# Shaping an antibody against DedD

Our target is cell division protein DedD, from Bacillales.

Target sequence: MITERDMQFINEAEQVAVHATCDLLHVGCVIVKDGAIISSGWNATIPEYKPCSEAGHIMSEDGRCMRQIHAETNAVLNVSNKDDLKGAIAYVTLEPCDNCTKILNQSGISKVIFKNRFKNPFNTYFIKPMEWICLEDLESRFD

Starting antibody Fv, numbered sequentially along each chain: VH: DVQLQESGPSLVKPSQTLSLTCSVTGDSISSFAGSWIRKFPGNRLEYMGFVNVAGSTEYNPSLKSRISITRDTSKNQYYLDLNSVTTEDTATYYCANSEFDYWGQGTLVTVSA VL: DIVLTQSPATLSVTPGNSVSLSCRASQSISKFLHWYQQKSHESPRLLIKYVSISESGIPSRFSGSGSGTDFTLSINSVETEDFGMYFCQQSVEEPFTFGGGTKLEIK

Predicted starting complex, target first:
């Protein structure tokens, strides 16, 4: 069951998403352990590389900008103690791609809650054992 | 198809530990958080707690000193231990998933001398 | 803990008529309110989640409304299979709590 605390942490993920450096897509992620945010991240170019607004987008065949380190990967990299990731919950504004799903799984994340779906045909192979909850299915029915 | 089924003793003496098993078929509990709920005589439902896929637990504070929820992923089972029972623990015990859309059939446990 | 008060405790209805079941919370629970049906000798069945979202396979005659502290489950044109107990449950915060139930019975 999604709680009010879960919705508050999704709102925190939306707040950090405003720092994203790609003007095509703003994604935010917060990682929570024992009721506290232990890390956050947003999609951004590698530090010291030019942002998409200066260098332009590198577009994949499926329409994604390839300059960006994804919010989920940055959140995992930004944690102070990697042991705290075990059993933690990731809150993401957009459905993780297959590569980020593998990273979240390997890090020991137990649950991923995300706001909006993004078509990821391969990530279903890498979700287990993590719980995988999409809020879009709930929010679209609130109207 | 995910199915849950409770098993254990139907009669427990006061001061003993009530121990129940929830057996799951149709999916692995390594990706499936489990909950325990009980229904008292008179139709009052009480959420008892859960264990998530990482093995972390959350308990109803009213039970926190007496309750233990564990699991064995190799057996695909959840367990409930409730210590120091009294006649007020007489209830039908259900296991369910964390979304409460899958429930076991329930098992009645009577606490009586 | 958040207290959910269901009313009436018992509701007698002739099949074909419509009814409304009330659930009131002791404090605001926003839209974190869910409805369950329990027939005799069966387990609880989730009907409606987050006030108004129907579970898969739930008949369209069931609908939910409300927010904050005052919530309603409506059953349009009650069928004989609908008789049983109805419970509300909050998930705004732990511990999750249930209402005392409404018994829907044939008049």
């Amino acid at each position: 069951m999604i709680t009010e605390r879960d919705m508050q942490f999704i709102n925190e993920a939306e707040q950090v998403a405003v720092h994203a450096t790609c003007d095509l897509l703003h994604v935010g992620c917060v990682i929570v352990k024992d009721g506290a945010i232990i890390s956050s991240g947003w999609n951004a170019t590698i530090p010291e590389y030019k942002p998409c607004s200066e260098a332009g987008h590198i577009m994949s065949e499926d329409g994604r900008c390839m300059r960006q380190i994804h919010a989920e990967t940055n959140a995992v990299l930004n944690v102070s103690n990697k042991d705290d990731l075990k059993g933690a919950i990731a809150y993401v504004t957009l459905e993780p791609c297959d590569n980020c799903t593998k990273i979240l799984n390997q890090s020991g994340i137990s649950k991923v809650i995300f706001k909006n779906r993004f078509k990821n045909p391969f990530n279903t192979y890498f979700i287990k054992p993590m719980e995988w909850i999409c809020l879009e299915d709930l929010e679209s029915r609130f109207d | 198809d995910v199915q849950l089924q409770e098993s254990g003793p139907s009669l427990v003496k006061p001061s003993q530990t009530l121990s129940l098993t929830c057996s799951v078929t149709g999916d692995s509990i390594s990706s499936f958080a489990g909950s325990w709920i009980r229904k008292f005589p008179g139709n009052r439902l009480e959420y008892m707690g859960f264990v998530n896929v990482a093995g972390s637990t959350e308990y109803n504070p009213s039970l926190k000193s007496r309750i233990s929820i564990t699991r064995d992923t190799s057996k695909n089972q959840y367990y409930l231990d409730l210590n120091s029972v009294t006649t007020e623990d007489t209830a039908t015990y259900y296991c369910a998933n964390s979304e409460f859309d899958y429930w076991g059939q329930g098992t009645l446990v009577t606490v009586s001398a | 803990d958040i207290v959910l008060t269901q009313s009436p405790a018992t509701l007698s209805v002739t099949p074909g008529n419509s009814v409304s079941l009330s659930c009131r919370a002791s404090q605001s629970i926003s839209k974190f309110l869910h409805w369950y049906q329990q027939k005799s000798h069966e387990s609880p069945r989730l009907l409606i989640k987050y006030v108004s979202i129907s579970e898969s396979g739930i008949p369209s005659r069931f609908s939910g409304s409300g927010s904050g502290t005052d919530f309603t489950l409506s059953i349009n044109s009650v069928e004989t299979e609908d008789f049983g107990m109805y419970f509300c449950q909050q998930s705004v915060e732990e511990p999750f709590t249930f209402g005392g139930g409404t018994k829907l019975e044939i008049k």

Every structure and effect here comes from computation, and none from experiment.

## The CDR-H2 loop

We begin with VH serine 56 to aspartate. The serine has no steady contact with the target. When this substitution enters the starting design, our baseline, predicted binding holds steady. The aspartate forms a salt bridge with target Lys33, but exposed charge pairs compete with water, which may explain the lack of gain. We keep the serine.

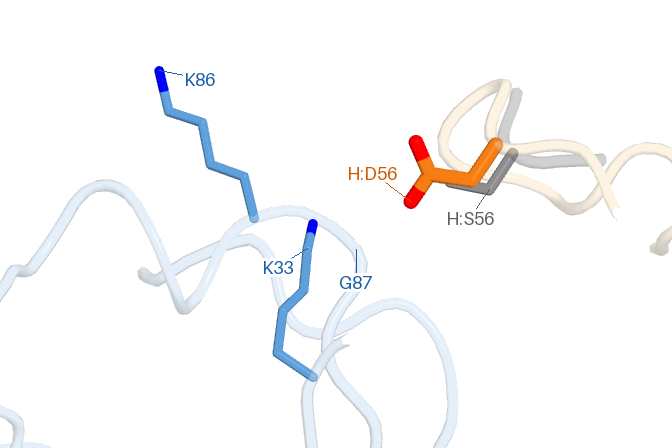
VH serine 56 to aspartate near target Lys33, Lys86 and Gly87, with the old side chain gray, the new one orange and target residues blue. These views use one predicted model apiece and draw its polar contacts as dashes; the description keeps to bonds found in a majority of the models.

Next is VH asparagine 52 to glutamine, where the asparagine just grazes target Ser110. The predicted verdict is reduced binding. The antibody can no longer be placed reliably, and so faint a contact hardly explains why. The baseline stands.

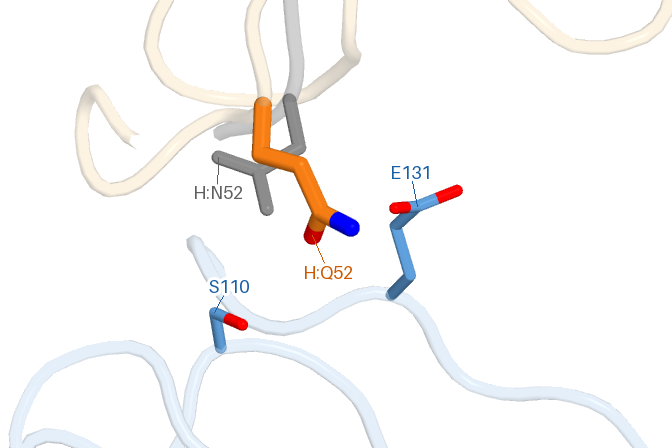
VH asparagine 52 to glutamine, with target Ser110 and Glu131.

## The target's N-terminus and Lys128

Now take VL phenylalanine 32 to arginine, in CDR-L1. The ring lies against target Ile2, Thr3, Glu4 and Met7. This variant is predicted to associate far less readily than the baseline, and we drop it. No dependable complex emerges; a flexible, charged side chain probably cannot replace a broad nonpolar face.

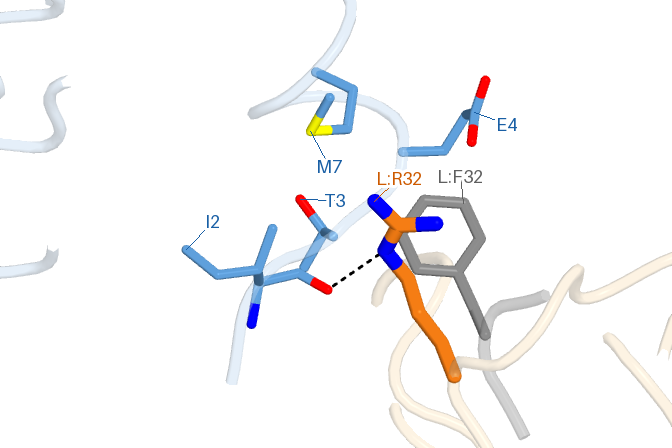
VL phenylalanine 32 to arginine, with target Ile2, Thr3, Glu4 and Met7.

In CDR-H3, we try VH phenylalanine 100 to threonine. This ring rests on target Met1. Against the baseline, the substitution is predicted to leave a much poorer binder, so the ring stays. The variant's placement is uncertain, but threonine is likely too small and polar to cover the methionine.

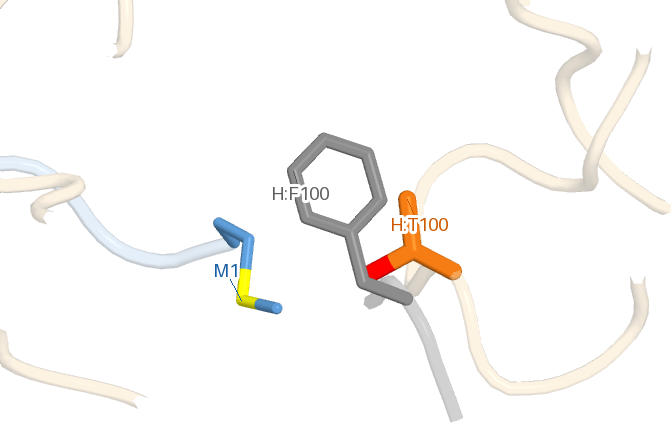
VH phenylalanine 100 to threonine, with target Met1.

Over in CDR-H1, consider VH aspartate 27 to lysine. The aspartate makes a salt bridge with target Lys128. Basically, this pushes predicted binding downward. We get no trustworthy structure, though the reversal presumably turns attraction into repulsion. We keep the aspartate.

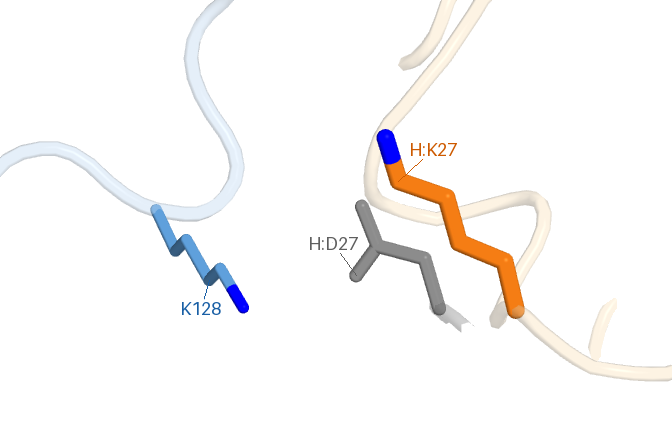
VH aspartate 27 to lysine, with target Lys128.

Then comes VL valine 92 to lysine, in CDR-L3. The valine leans on target Glu4, and their backbones share a hydrogen bond. Versus the baseline, this design is predicted to bind better. Lysine preserves both interactions and adds a salt bridge to Glu4. Its hydrocarbon stem seems to do the valine's job while its tip complements the charge. This becomes our baseline.

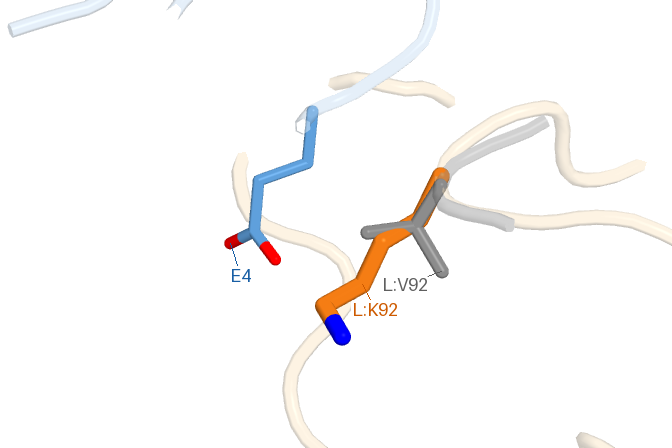
VL valine 92 to lysine, with target Glu4.

In CDR-L2, we have VL tyrosine 50 to leucine. The tyrosine hydrogen-bonds to the backbone of target Ile2 and nestles against Ile2, Leu138 and Phe142. With leucine introduced, predicted binding declines. Leucine reaches only Leu138, and although VL Lys49 now touches that residue too, VL Lys31 loses target Phe142. The tyrosine apparently ties the N-terminus to the C-terminal helix in a way leucine cannot, so it stays.

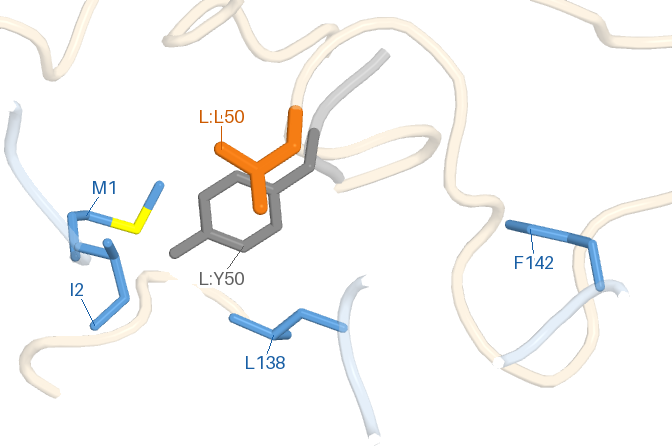
VL tyrosine 50 to leucine, with target Met1, Ile2, Leu138 and Phe142.

## From the rim to the center

The next design pairs VH alanine 33 to serine with VL serine 30 to alanine. The old residues brush target Glu131 and Phe142, respectively. The computed verdict is essentially unchanged binding. VH Ser33 gains a hydrogen bond to Glu131, VL Ala30 has no lasting contact, and VL Lys31 slips off Phe142. Gains and losses may cancel, and neither substitution is retained.

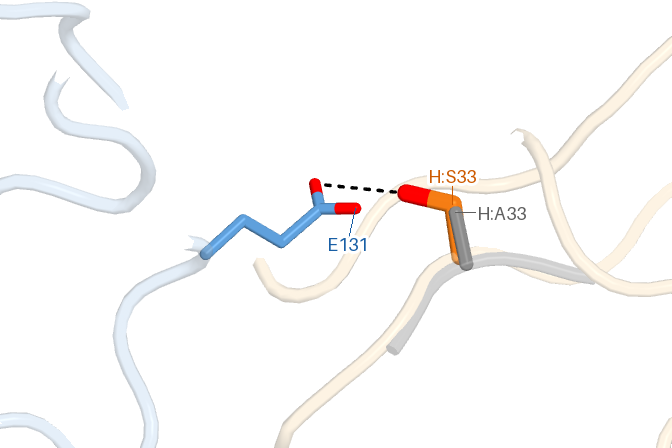
VH alanine 33 to serine, with target Glu131.

Now we combine VH glutamate 99 to alanine with VL lysine 92 to glycine. The glutamate hydrogen-bonds to the backbone of target Met1, while the lysine holds target Glu4. This variant is expected to associate far less readily than the baseline, and we set it aside. No reliable arrangement is found. Both side chains lose their interacting groups, so we cannot divide the blame.

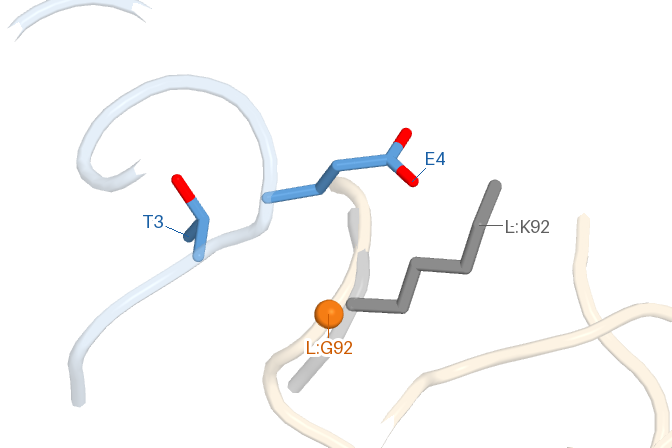
VL lysine 92 to glycine, laid onto the earlier design's pose, with target Thr3 and Glu4.

Here is VL phenylalanine 32 to serine. In the current baseline, the ring touches target Phe142 as well as Ile2, Thr3, Glu4 and Met7. The substitution is predicted to leave a far poorer binder, without a settled position on the target. With both long arginine and tiny serine faring badly, the ring itself probably matters, and we keep it.

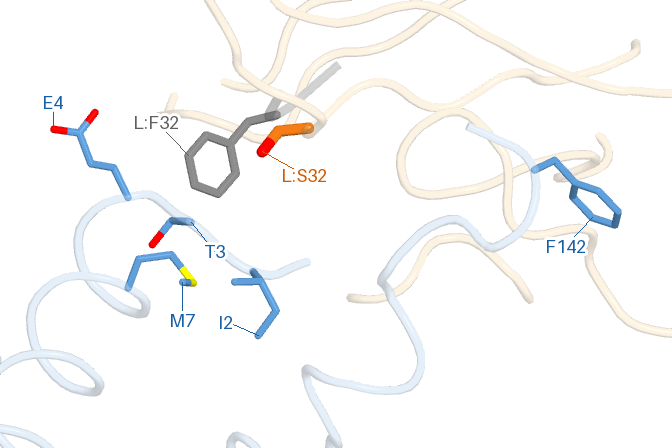
VL phenylalanine 32 to serine, with target Ile2, Thr3, Glu4, Met7 and Phe142.

Suppose we pair VH glutamate 99 to leucine with VL phenylalanine 32 to isoleucine. These replace the hydrogen-bond partner of target Met1 and the ring we just discussed. Basically, predicted binding goes sharply downward, and the baseline stands. The complex is too uncertain to interpret. Hydrophobicity alone may not suffice at either site, but this design cannot separate them.

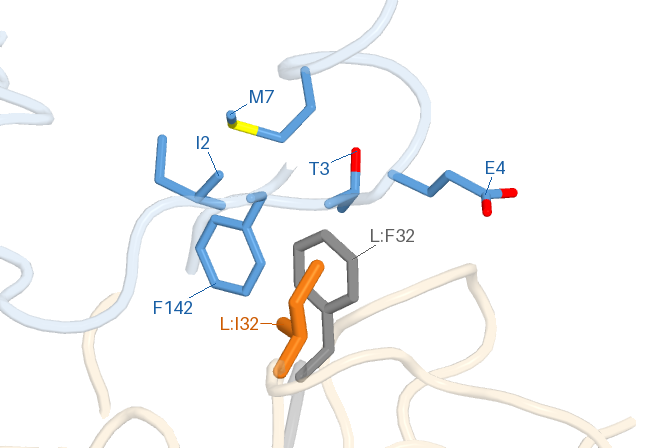
VL phenylalanine 32 to isoleucine, laid onto the earlier design's pose, with target Ile2, Thr3, Glu4, Met7 and Phe142.

## Along the C-terminal helix

We turn to VL serine 52 to leucine, where the serine has no consistent target partner. Versus the baseline, this design is predicted to bind about equally well. Leucine settles against target Arg141, but touching a flexible surface side chain probably buries little. We stay with serine.

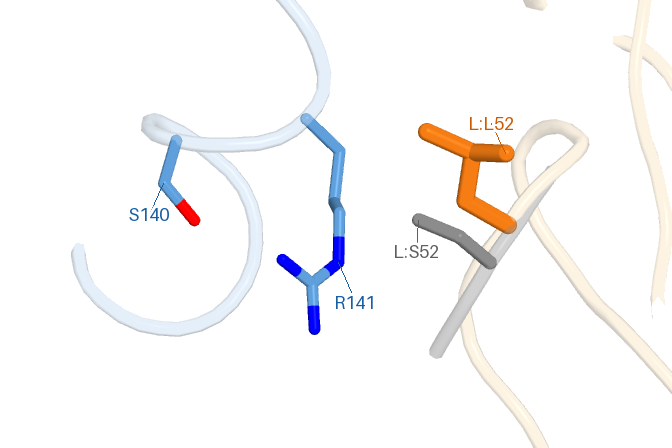
VL serine 52 to leucine, with target Ser140 and Arg141.

Next come VL tyrosine 50 to aspartate and VL serine 91 to threonine. Both old residues hydrogen-bond to the backbone of target Ile2. The tyrosine also lies against Ile2, Leu138 and Phe142, and the serine against Met1. When both substitutions are introduced, predicted binding declines steeply, and we discard them. No convincing complex forms. Aspartate may suit these nonpolar neighbors poorly, and threonine may crowd Met1, but neither is tested alone.

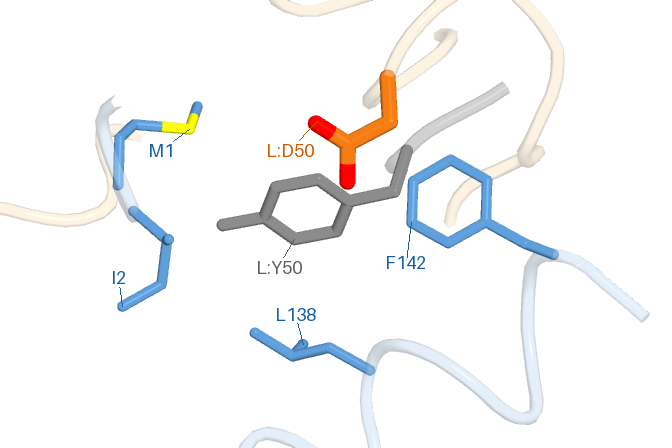
VL tyrosine 50 to aspartate, with target Met1, Ile2, Leu138 and Phe142.

## Around Pro129, Glu131 and Lys33

Consider VH serine 30 to tryptophan, where the serine only skims target Pro129. The predicted verdict is improved binding. Tryptophan lies against both Lys128 and Pro129, and its broad ring plausibly covers the proline and the lysine's hydrocarbon stem. This is our new baseline.

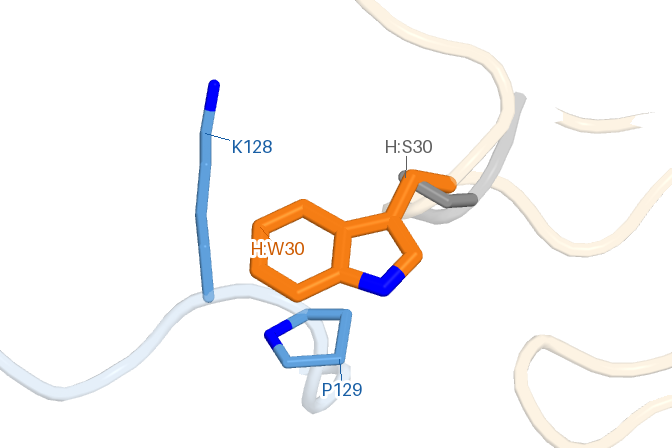
VH serine 30 to tryptophan, with target Lys128 and Pro129.

Now take VH glutamate 99 to histidine. The glutamate bonds to the backbone of target Met1, but also sits near the like charge of target Glu131. The variant is predicted to associate less readily than the baseline. Histidine removes that charge conflict and touches target Ile133, yet loses the hydrogen bond. That bond likely outweighs the repulsion, consistent with the alanine and leucine designs. Glutamate stays.

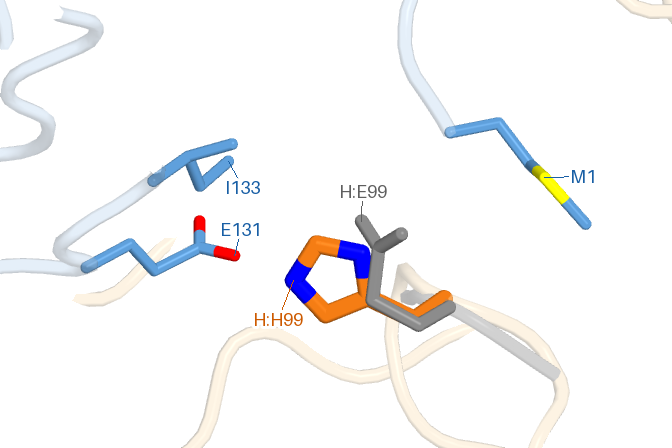
VH glutamate 99 to histidine, with target Met1, Glu131 and Ile133.

We then pair VH serine 56 to aspartate with VL serine 54 to glutamate. Neither serine has a steady target contact. Against the baseline, the pair is predicted to make a better binder, and we adopt both. VH Asp56 again bridges to target Lys33, VL Glu54 finds no stable partner, and VL Lys31 stops packing against target Arg141. The aspartate alone made little difference on an earlier baseline, so the contacts leave the source of this gain unresolved.

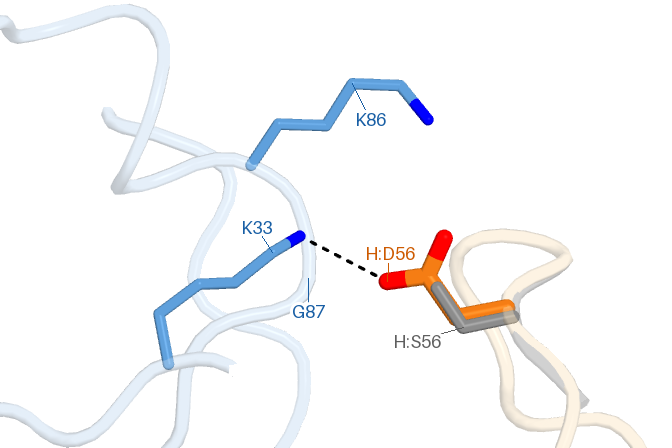
VH serine 56 to aspartate, with target Lys33, Lys86 and Gly87.

## The interface as a whole

The best design carries VH Trp30, VH Asp56, VL Glu54 and VL Lys92. It is predicted to bind far better than the start, with moderate confidence in the modelled interface.

Its sequence: VH: DVQLQESGPSLVKPSQTLSLTCSVTGDSIWSFAGSWIRKFPGNRLEYMGFVNVAGDTEYNPSLKSRISITRDTSKNQYYLDLNSVTTEDTATYYCANSEFDYWGQGTLVTVSA VL: DIVLTQSPATLSVTPGNSVSLSCRASQSISKFLHWYQQKSHESPRLLIKYVSIEESGIPSRFSGSGSGTDFTLSINSVETEDFGMYFCQQSKEEPFTFGGGTKLEIK

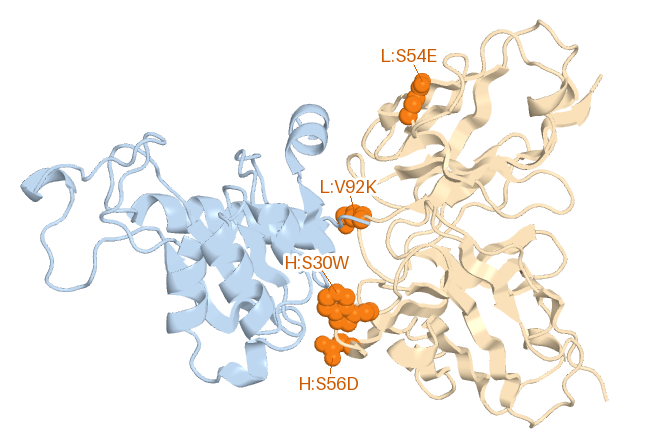
The whole final complex, with the target pale blue, the binder pale orange and the side chains that differ from the start as orange spheres.

So what does DedD want? The predictions favor an aromatic cradle for its N-terminus: VH Phe100 on Met1, with VL Phe32 and VL Tyr50 spanning from Ile2 to the C-terminal helix. They also favor hydrogen bonds to the backbone of target Met1 and Ile2, supplied by VH Glu99, VL Tyr50 and VL Ser91.

Around that center, they favor a positive side chain at VL 92 for target Glu4, a negative one at VH 27 for target Lys128, and a large ring at VH 30 over Lys128 and Pro129. The acids at VH 56 and VL 54 are supported only as a pair.

The predictions argue against replacing the central rings, swapping out VH Glu99, reversing the charge at VH 27 or lengthening VH Asn52. And an extra contact at the rim does not, by itself, guarantee better predicted binding.